# Shaping an antibody against bacterial thioredoxin

The antibody Fv in this tutorial covers a surface of bacterial thioredoxin made of an exposed strand, nearby loops and the helices toward the C-terminus. Hydrophobic side chains lie here among glutamines and charged residues.

Target sequence: MATQTLTQQNFDETVTGNDVVLVDFWADWCGPCKQFAPTFEKSSENHPDVVFGKVDTEAEQGLAAAANIRSIPTLMAFREGVLVFAQPGALPQSALEDLVGQVKALDMDEVRKQIAEQQAASE

Starting antibody: VH: EVQLVQSGAEVKKPGSSVKVSCKASGGNFKKLVISWVRQAPGQGLEWMGGIIPIFEVVNYAQKFQGRVTITADESTSTAYMELSSLRSEDTAVYYCARGDPLTLTQPWLVDSWGQGTLVTVSS VL: NFMLTQPHSVSESPGKTVTISCTRSSGSILLYFVYWYQQRPGSAPTTVIYRSNERPSGVPDRFSGSIDSSSNSASLTISGLKTEDEADYYCQSADITQGIGVFGGGTKLTVL

The predicted pose of the binder on its target:
Amino acid sequence: MATQTLTQQNFDETVTGNDVVLVDFWADWCGPCKQFAPTFEKSSENHPDVVFGKVDTEAEQGLAAAANIRSIPTLMAFREGVLVFAQPGALPQSALEDLVGQVKALDMDEVRKQIAEQQAASE
Amino acid sequence: EVQLVQSGAEVKKPGSSVKVSCKASGGNFKKLVISWVRQAPGQGLEWMGGIIPIFEVVNYAQKFQGRVTITADESTSTAYMELSSLRSEDTAVYYCARGDPLTLTQPWLVDSWGQGTLVTVSS
Amino acid sequence: NFMLTQPHSVSESPGKTVTISCTRSSGSILLYFVYWYQQRPGSAPTTVIYRSNERPSGVPDRFSGSIDSSSNSASLTISGLKTEDEADYYCQSADITQGIGVFGGGTKLTVL
Repeated sequence: MATQTLTQQNFDETVTGNDVVLVDFWADWCGPCKQFAPTFEKSSENHPDVVFGKVDTEAEQGLAAAANIRSIPTLMAFREGVLVFAQPGALPQSALEDLVGQVKALDMDEVRKQIAEQQAASE
Repeated sequence: EVQLVQSGAEVKKPGSSVKVSCKASGGNFKKLVISWVRQAPGQGLEWMGGIIPIFEVVNYAQKFQGRVTITADESTSTAYMELSSLRSEDTAVYYCARGDPLTLTQPWLVDSWGQGTLVTVSS
Repeated sequence: NFMLTQPHSVSESPGKTVTISCTRSSGSILLYFVYWYQQRPGSAPTTVIYRSNERPSGVPDRFSGSIDSSSNSASLTISGLKTEDEADYYCQSADITQGIGVFGGGTKLTVL
């Protein structure tokens, strides 16, 4: 599966409508982003059940601001609409493959429990 | 349960380097999150950086960027922190610490601590 | 970067209740977990609260954590104070997009 371009218009529906979504935040001026792009594309071909989305932070400044992106590349992963991984920097191929496996293996009942407990603590 | 055992105290001269080890036991080392935190005499805790071996992620606090190198050796289940160009103000206790594996978006938050390693920098 | 601000010191009598605050300078405290550490003199820190309000096994239930979104702060509350609770207490939180962990400046608790 090839990568998909994500924009302000389709980001939310893509993240909430798919089981696993990885997102590469990038820009054309960013050398490390361009070095990561082939690795991200290769992994997208290995995992047709996973959405590999790319956000051009120059074209989508509002989306990048809403996601609180402060450096690029930044890699995020969503499972069942929940952000479960976020790190600045690129990953090598083997680490990216491991990330996909780890995201798929998450106990999402436990993850949602932690989020609910954080919200309850504010009361 | 994961236990973290650090190397022994060291006395170093200004301008030299120190490499502190942190051996982890009782878990899957590749999936551990390891932070390094220091505490100068009479001072608070200061996060230096951390590593997530499975993702090949290494992050450093800006203050230490360029002087600190954090690595991991999976074959010995050991993380390392090397601090170069030592100065007298680098005299501190250095802790390794395990992050919470269930919070991959916030991996540097500590759930257990090593015993600490005193590094003394004196002429 | 953000900062976590704690009072420098607090004191209270045995049997009473103390609350230690931890105020986050930017980014909503609701979005980021807060961890609390106890450090007795000469010892490594130990985690007494993780994920804002959970206690590790072996931590007495008189220790509790809470969050107040209106003041953008977290609190560690220790009820039924004992002299053994005299220690330094640190909060920690994260900034996901910068990939860093931040400690508060620490609070010295004196049990009089």

All structures and binding changes are computed predictions, not laboratory measurements. Antibody residues are labelled heavy or light and numbered sequentially along each chain; unlabelled residues belong to thioredoxin. Each trial is compared with the reference, the best design so far.

## 1. Heavy position 103

Problem: Heavy Thr103, in CDR-H3, only grazes Gln114. What happens on mutating heavy threonine 103 to methionine?

Solution: Predicted binding is greatly improved, and this becomes the reference. The methionine lightly touches Val111 and Ile115. A longer, nonpolar side chain probably suits this hydrophobic helix face, though such light contacts hardly explain the size of the gain.

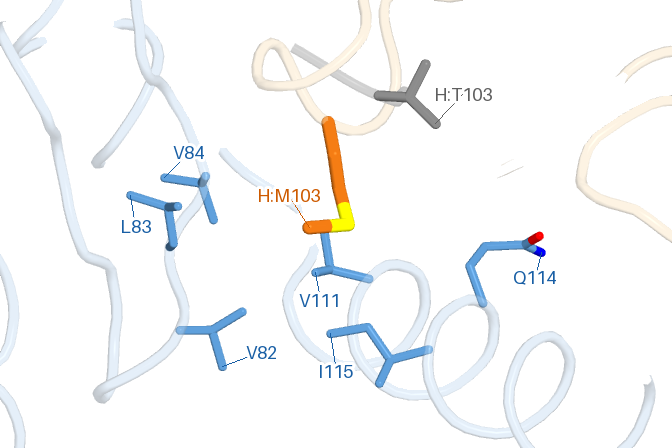
Heavy threonine 103 to methionine near Val111, Gln114 and Ile115, with the old side chain gray, the new one orange and target residues blue. Each close-up shows one of several predicted models, with close polar atoms joined by dashes; some don't hold up in repeat predictions, and the text doesn't count them.

## 2. Heavy position 102

Problem: Next door, heavy Leu102 rests against Gln114. How does heavy leucine 102 to glutamate fare?

Solution: The modelled interaction gets weaker, so the reference stands. Glutamate finds no lasting partner, and the salt bridge from heavy Lys30 to Asp98 disappears. A negative charge may be unwelcome so near Glu110.

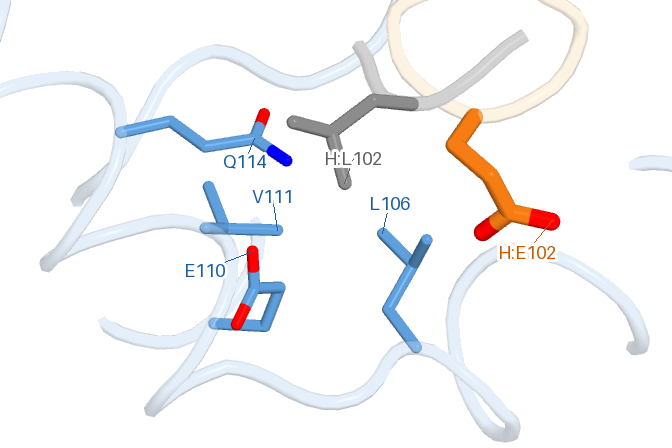
Heavy leucine 102 to glutamate, with Glu110, Val111 and Gln114.

## 3. Heavy positions 59, 102 and 104, light position 54

Problem: Heavy Asn59 hydrogen-bonds to Gln87, heavy Leu102 touches Gln114, heavy Leu104 touches Phe85, and light Glu54 sits near the like-charged Glu117. What follows from combining heavy asparagine 59 to phenylalanine, heavy leucine 102 to asparagine, heavy leucine 104 to proline and light glutamate 54 to lysine?

Solution: Predicted binding is sharply reduced, and none is kept. The antibody's placement is too uncertain to read contacts. Losing both CDR-H3 leucines is a plausible cause, but no mutation is isolated.

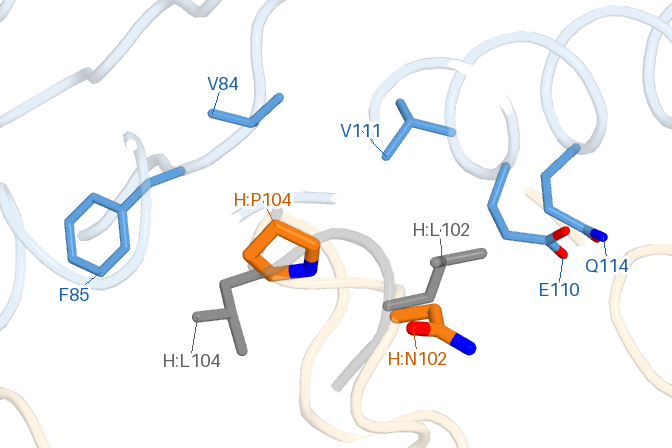
Heavy leucine 102 to asparagine and leucine 104 to proline, overlaid on the reference pose near Phe85 and Gln114.

## 4. Heavy position 30, light position 53

Problem: Heavy Lys30, in CDR-H1, pairs with Asp98. Light Asn53, in CDR-L2, hydrogen-bonds to the Glu117 backbone and touches Ala121. What do heavy lysine 30 to arginine and light asparagine 53 to isoleucine do?

Solution: Together they improve predicted binding and are carried forward. Arginine keeps the salt bridge, while isoleucine only brushes Glu117 and Ala121. Light Arg51 gains a salt bridge to Glu110 and light Ser69 bonds to Ser122, so the benefit may come from the light chain resettling.

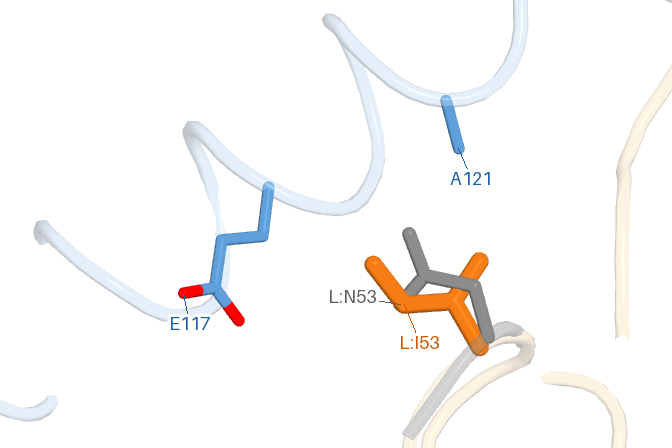
Light asparagine 53 to isoleucine beside Glu117 and Ala121.

## 5. Light positions 97 and 99

Problem: In CDR-L3, light Thr97 touches Asn68 and hydrogen-bonds to its backbone, while light Gly99 skims Gln87 and Pro88. What comes of light threonine 97 to isoleucine with light glycine 99 to serine?

Solution: The modelled interaction gets stronger, and both join the reference. Isoleucine lies against Asn68, Ile69 and Met76, and serine hydrogen-bonds to Gln87. Either the hydrophobic contact or the new bond could outweigh the lost one.

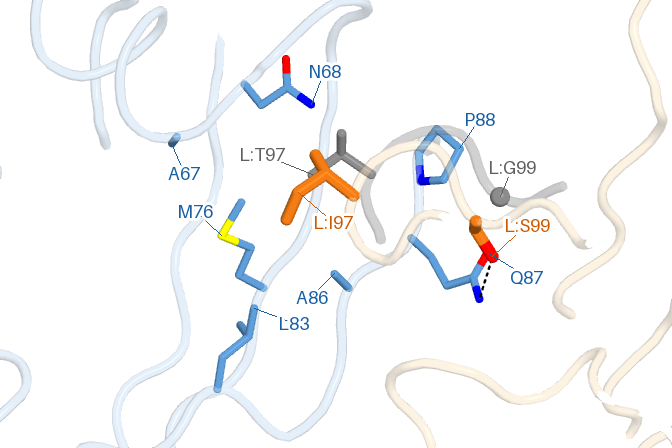
Light threonine 97 to isoleucine and glycine 99 to serine, with Asn68, Met76 and Gln87.

## 6. Light positions 31 and 52

Problem: Light Leu31, in CDR-L1, just reaches Gln119, and light Ser52, in CDR-L2, hydrogen-bonds to Gln118. How do light leucine 31 to valine and light serine 52 to arginine fare?

Solution: Predicted binding is greatly reduced, and both are dropped. Valine makes no lasting contact, while arginine touches Gln118 and bonds to its backbone. Light Phe33 loses Gln114 and heavy Met103 loses Val111, suggesting that arginine's bulk displaces the helix, although valine may contribute.

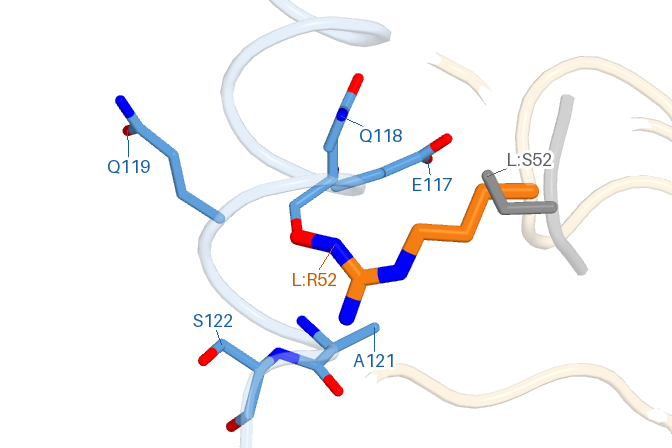
Light serine 52 to arginine near Glu117, Gln118 and Ala121.

## 7. Heavy positions 55 and 59

Problem: In CDR-H2, heavy Phe55 nestles against Phe85, Leu99 and Gln102, while heavy Asn59 now only grazes Gln87 and Pro88. What about heavy phenylalanine 55 to serine with heavy asparagine 59 to aspartate?

Solution: The modelled interaction gets much weaker, leaving the reference in place. No reliable binding arrangement emerges. Serine probably cannot cover the hydrophobic patch as the ring does, but aspartate's charge could also matter.

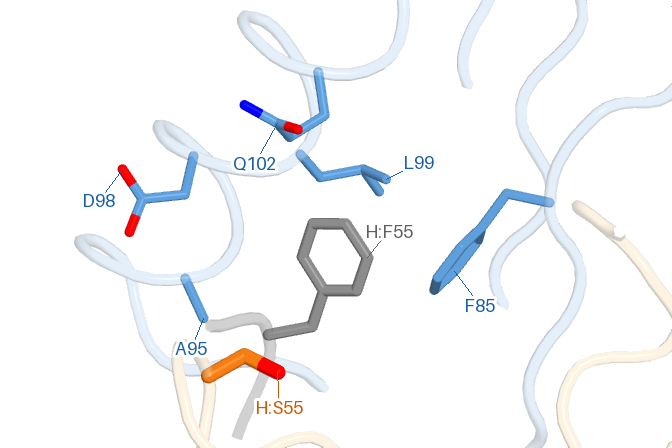
Heavy phenylalanine 55 to serine, overlaid on the reference pose near Phe85, Leu99 and Gln102.

## 8. Heavy position 33, light positions 32, 54 and 97

Problem: Heavy Val33 has no lasting target contact, and the light Tyr32 backbone bonds to Gln118. Light Glu54 sits near Glu117, and light Ile97 touches Asn68, Ile69 and Met76. What results from heavy valine 33 to alanine, light tyrosine 32 to serine, light glutamate 54 to asparagine and light isoleucine 97 to valine?

Solution: Predicted binding is improved, and all are kept. Alanine stays off the target, serine brushes Gln118, and valine retains isoleucine's partners. Asparagine hydrogen-bonds to Gln114, and heavy Leu104 gains a backbone bond to Val84. Relief of charge repulsion may help, but the credit cannot be divided.

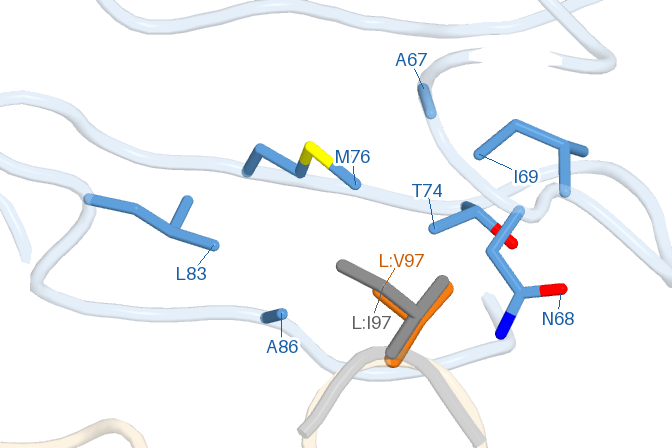
Light isoleucine 97 to valine beside Asn68, Ile69 and Met76.

## 9. Heavy position 59

Problem: In this reference, heavy Asn59 hydrogen-bonds to Gln87. What is the effect of heavy asparagine 59 to tyrosine?

Solution: Predicted binding is reduced, so asparagine stays. Tyrosine touches and hydrogen-bonds to both Gln87 and Pro88, while heavy Val57 loses Gln87. The ring may crowd its neighbour, but the contacts do not clearly explain the result.

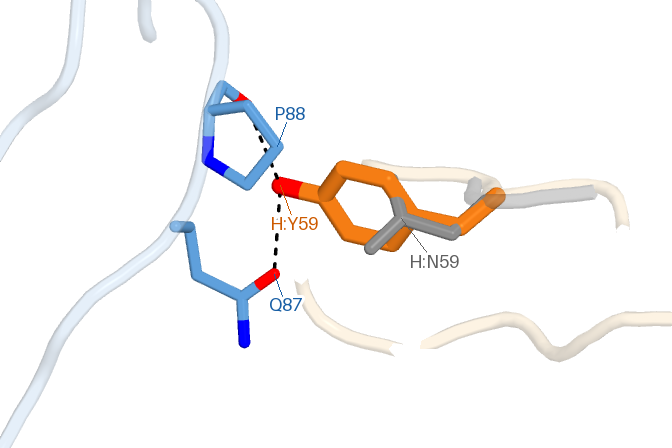
Heavy asparagine 59 to tyrosine, with Gln87 and Pro88.

## 10. Heavy position 105

Problem: Heavy Thr105, in CDR-H3, lies along Leu83, Val84 and Phe85, bonding backbone to backbone with Val84. What does heavy threonine 105 to valine do?

Solution: Predicted binding is essentially unchanged, and threonine stays. Valine preserves these contacts and adds Ala86. Shape and backbone pairing seem to matter more than the hydroxyl.

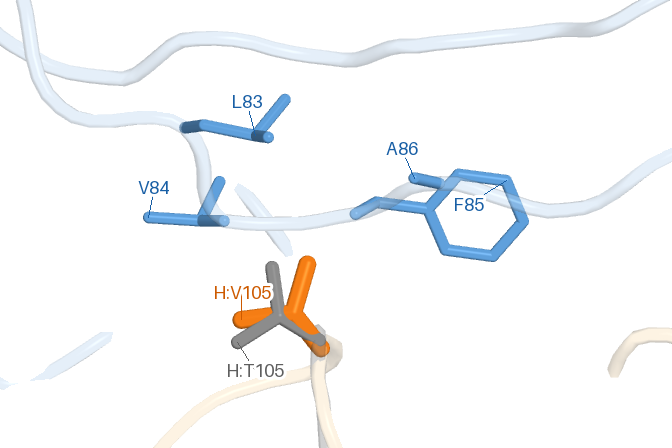
Heavy threonine 105 to valine along Leu83 to Ala86.

## 11. Light positions 53 and 54

Problem: Light Ile53 now rests on Glu117 and Ala121, and light Asn54 bonds to Gln114. How do light isoleucine 53 to threonine and light asparagine 54 to lysine fare?

Solution: The modelled interaction holds about level, and neither is kept. Lysine touches Gln114 and forms a salt bridge with Glu117, while threonine merely skims Ala121. The charge pair may offset the lost packing.

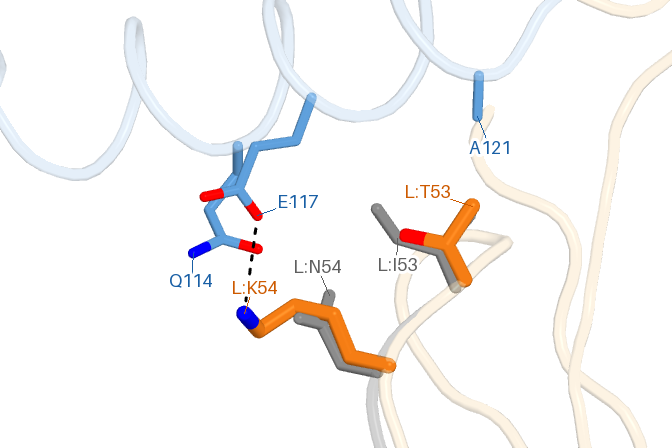
Light isoleucine 53 to threonine and asparagine 54 to lysine, with Gln114, Glu117 and Ala121.

## 12. Heavy position 107, light position 52

Problem: Heavy Pro107, in CDR-H3, grazes Gln87, and light Ser52 touches and bonds to Gln118. What follows from heavy proline 107 to methionine with light serine 52 to proline?

Solution: Little changes in predicted binding, so the reference stands. Methionine finds no stable partner, and the new proline lies against Gln114, Glu117 and Gln118. Its compact ring may make up for the missing hydrogen bond.

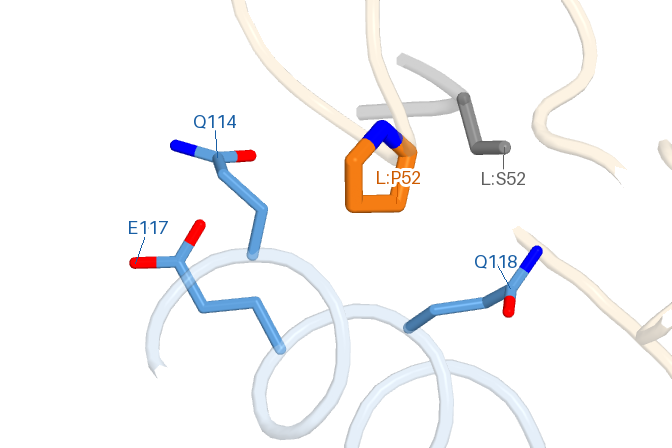
Light serine 52 to proline near Gln114, Glu117 and Gln118.

## 13. Asparagine at light position 30

Problem: Light Leu30, in CDR-L1, touches Gln118 and Ser122, and its backbone bonds to Gln118. What happens with light leucine 30 to asparagine?

Solution: Predicted binding is about the same, and leucine stays. The packing goes but the backbone bond survives, suggesting that the side chain contributes little.

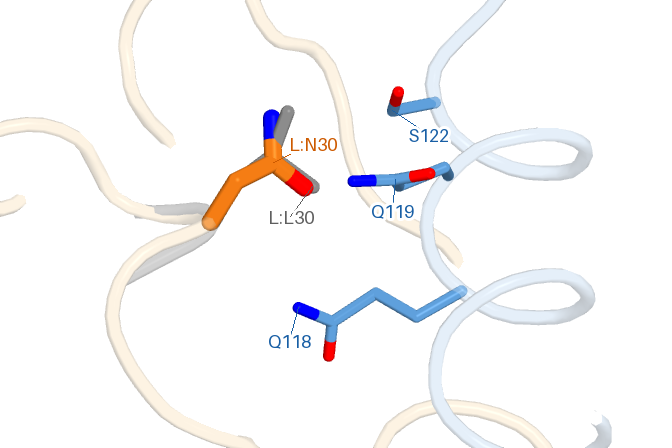
Light leucine 30 to asparagine beside Gln118 and Ser122.

## 14. Glutamine at light position 30

Problem: Starting from the same contacts with Gln118 and Ser122, what does light leucine 30 to glutamine do?

Solution: The modelled interaction is roughly unchanged, and the reference remains. Glutamine leans on Gln119 instead and keeps the backbone bond to Gln118, which probably explains this position's tolerance.

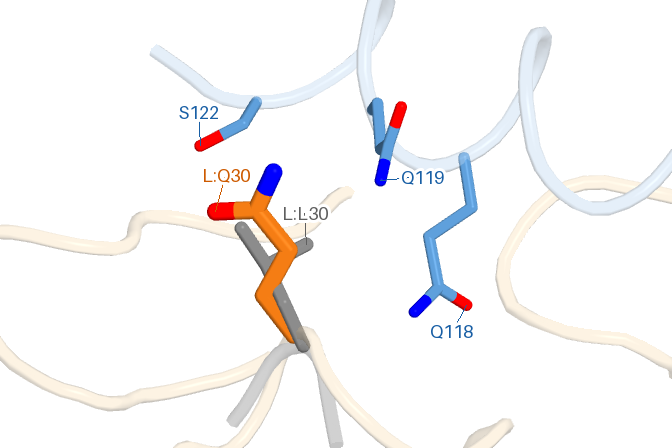
Light leucine 30 to glutamine, with Gln118, Gln119 and Ser122.

## What the predictions favor

The best design overall comes from trial 8 and includes the mutations of trials 1, 4 and 5. Its predicted binding is greatly improved over the start, and its interface is modelled with confidence.

Final antibody: VH: EVQLVQSGAEVKKPGSSVKVSCKASGGNFRKLAISWVRQAPGQGLEWMGGIIPIFEVVNYAQKFQGRVTITADESTSTAYMELSSLRSEDTAVYYCARGDPLMLTQPWLVDSWGQGTLVTVSS VL: NFMLTQPHSVSESPGKTVTISCTRSSGSILLSFVYWYQQRPGSAPTTVIYRSINRPSGVPDRFSGSIDSSSNSASLTISGLKTEDEADYYCQSADIVQSIGVFGGGTKLTVL

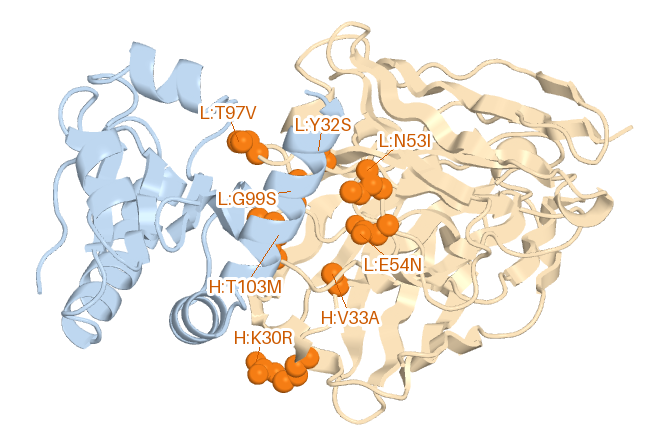
The final complex, with thioredoxin pale blue, the antibody pale orange and side chains that differ from the start as orange spheres.

The predictions favor a hydrophobic centre: an aromatic ring at heavy 55 against Phe85 and Leu99, leucine and methionine at heavy 102 and 103 against Val111, and backbone pairing from heavy 104 and 105 to Val84. A branched nonpolar residue at light 97 covers Ile69 and Met76.

Around that centre, they favor a positive charge at heavy 30 for Asp98, small hydrogen-bonding residues at heavy 59 and light 99 for Gln87, a compact residue at light 52 and a non-acidic one at light 54. Several of these preferences rest on combined mutations. Light 30 and heavy 105 tolerate the substitutions tried.

The predictions argue against glutamate at heavy 102 and tyrosine at heavy 59. Less certainly, they also disfavor serine at heavy 55, proline at heavy 104 and arginine at light 52.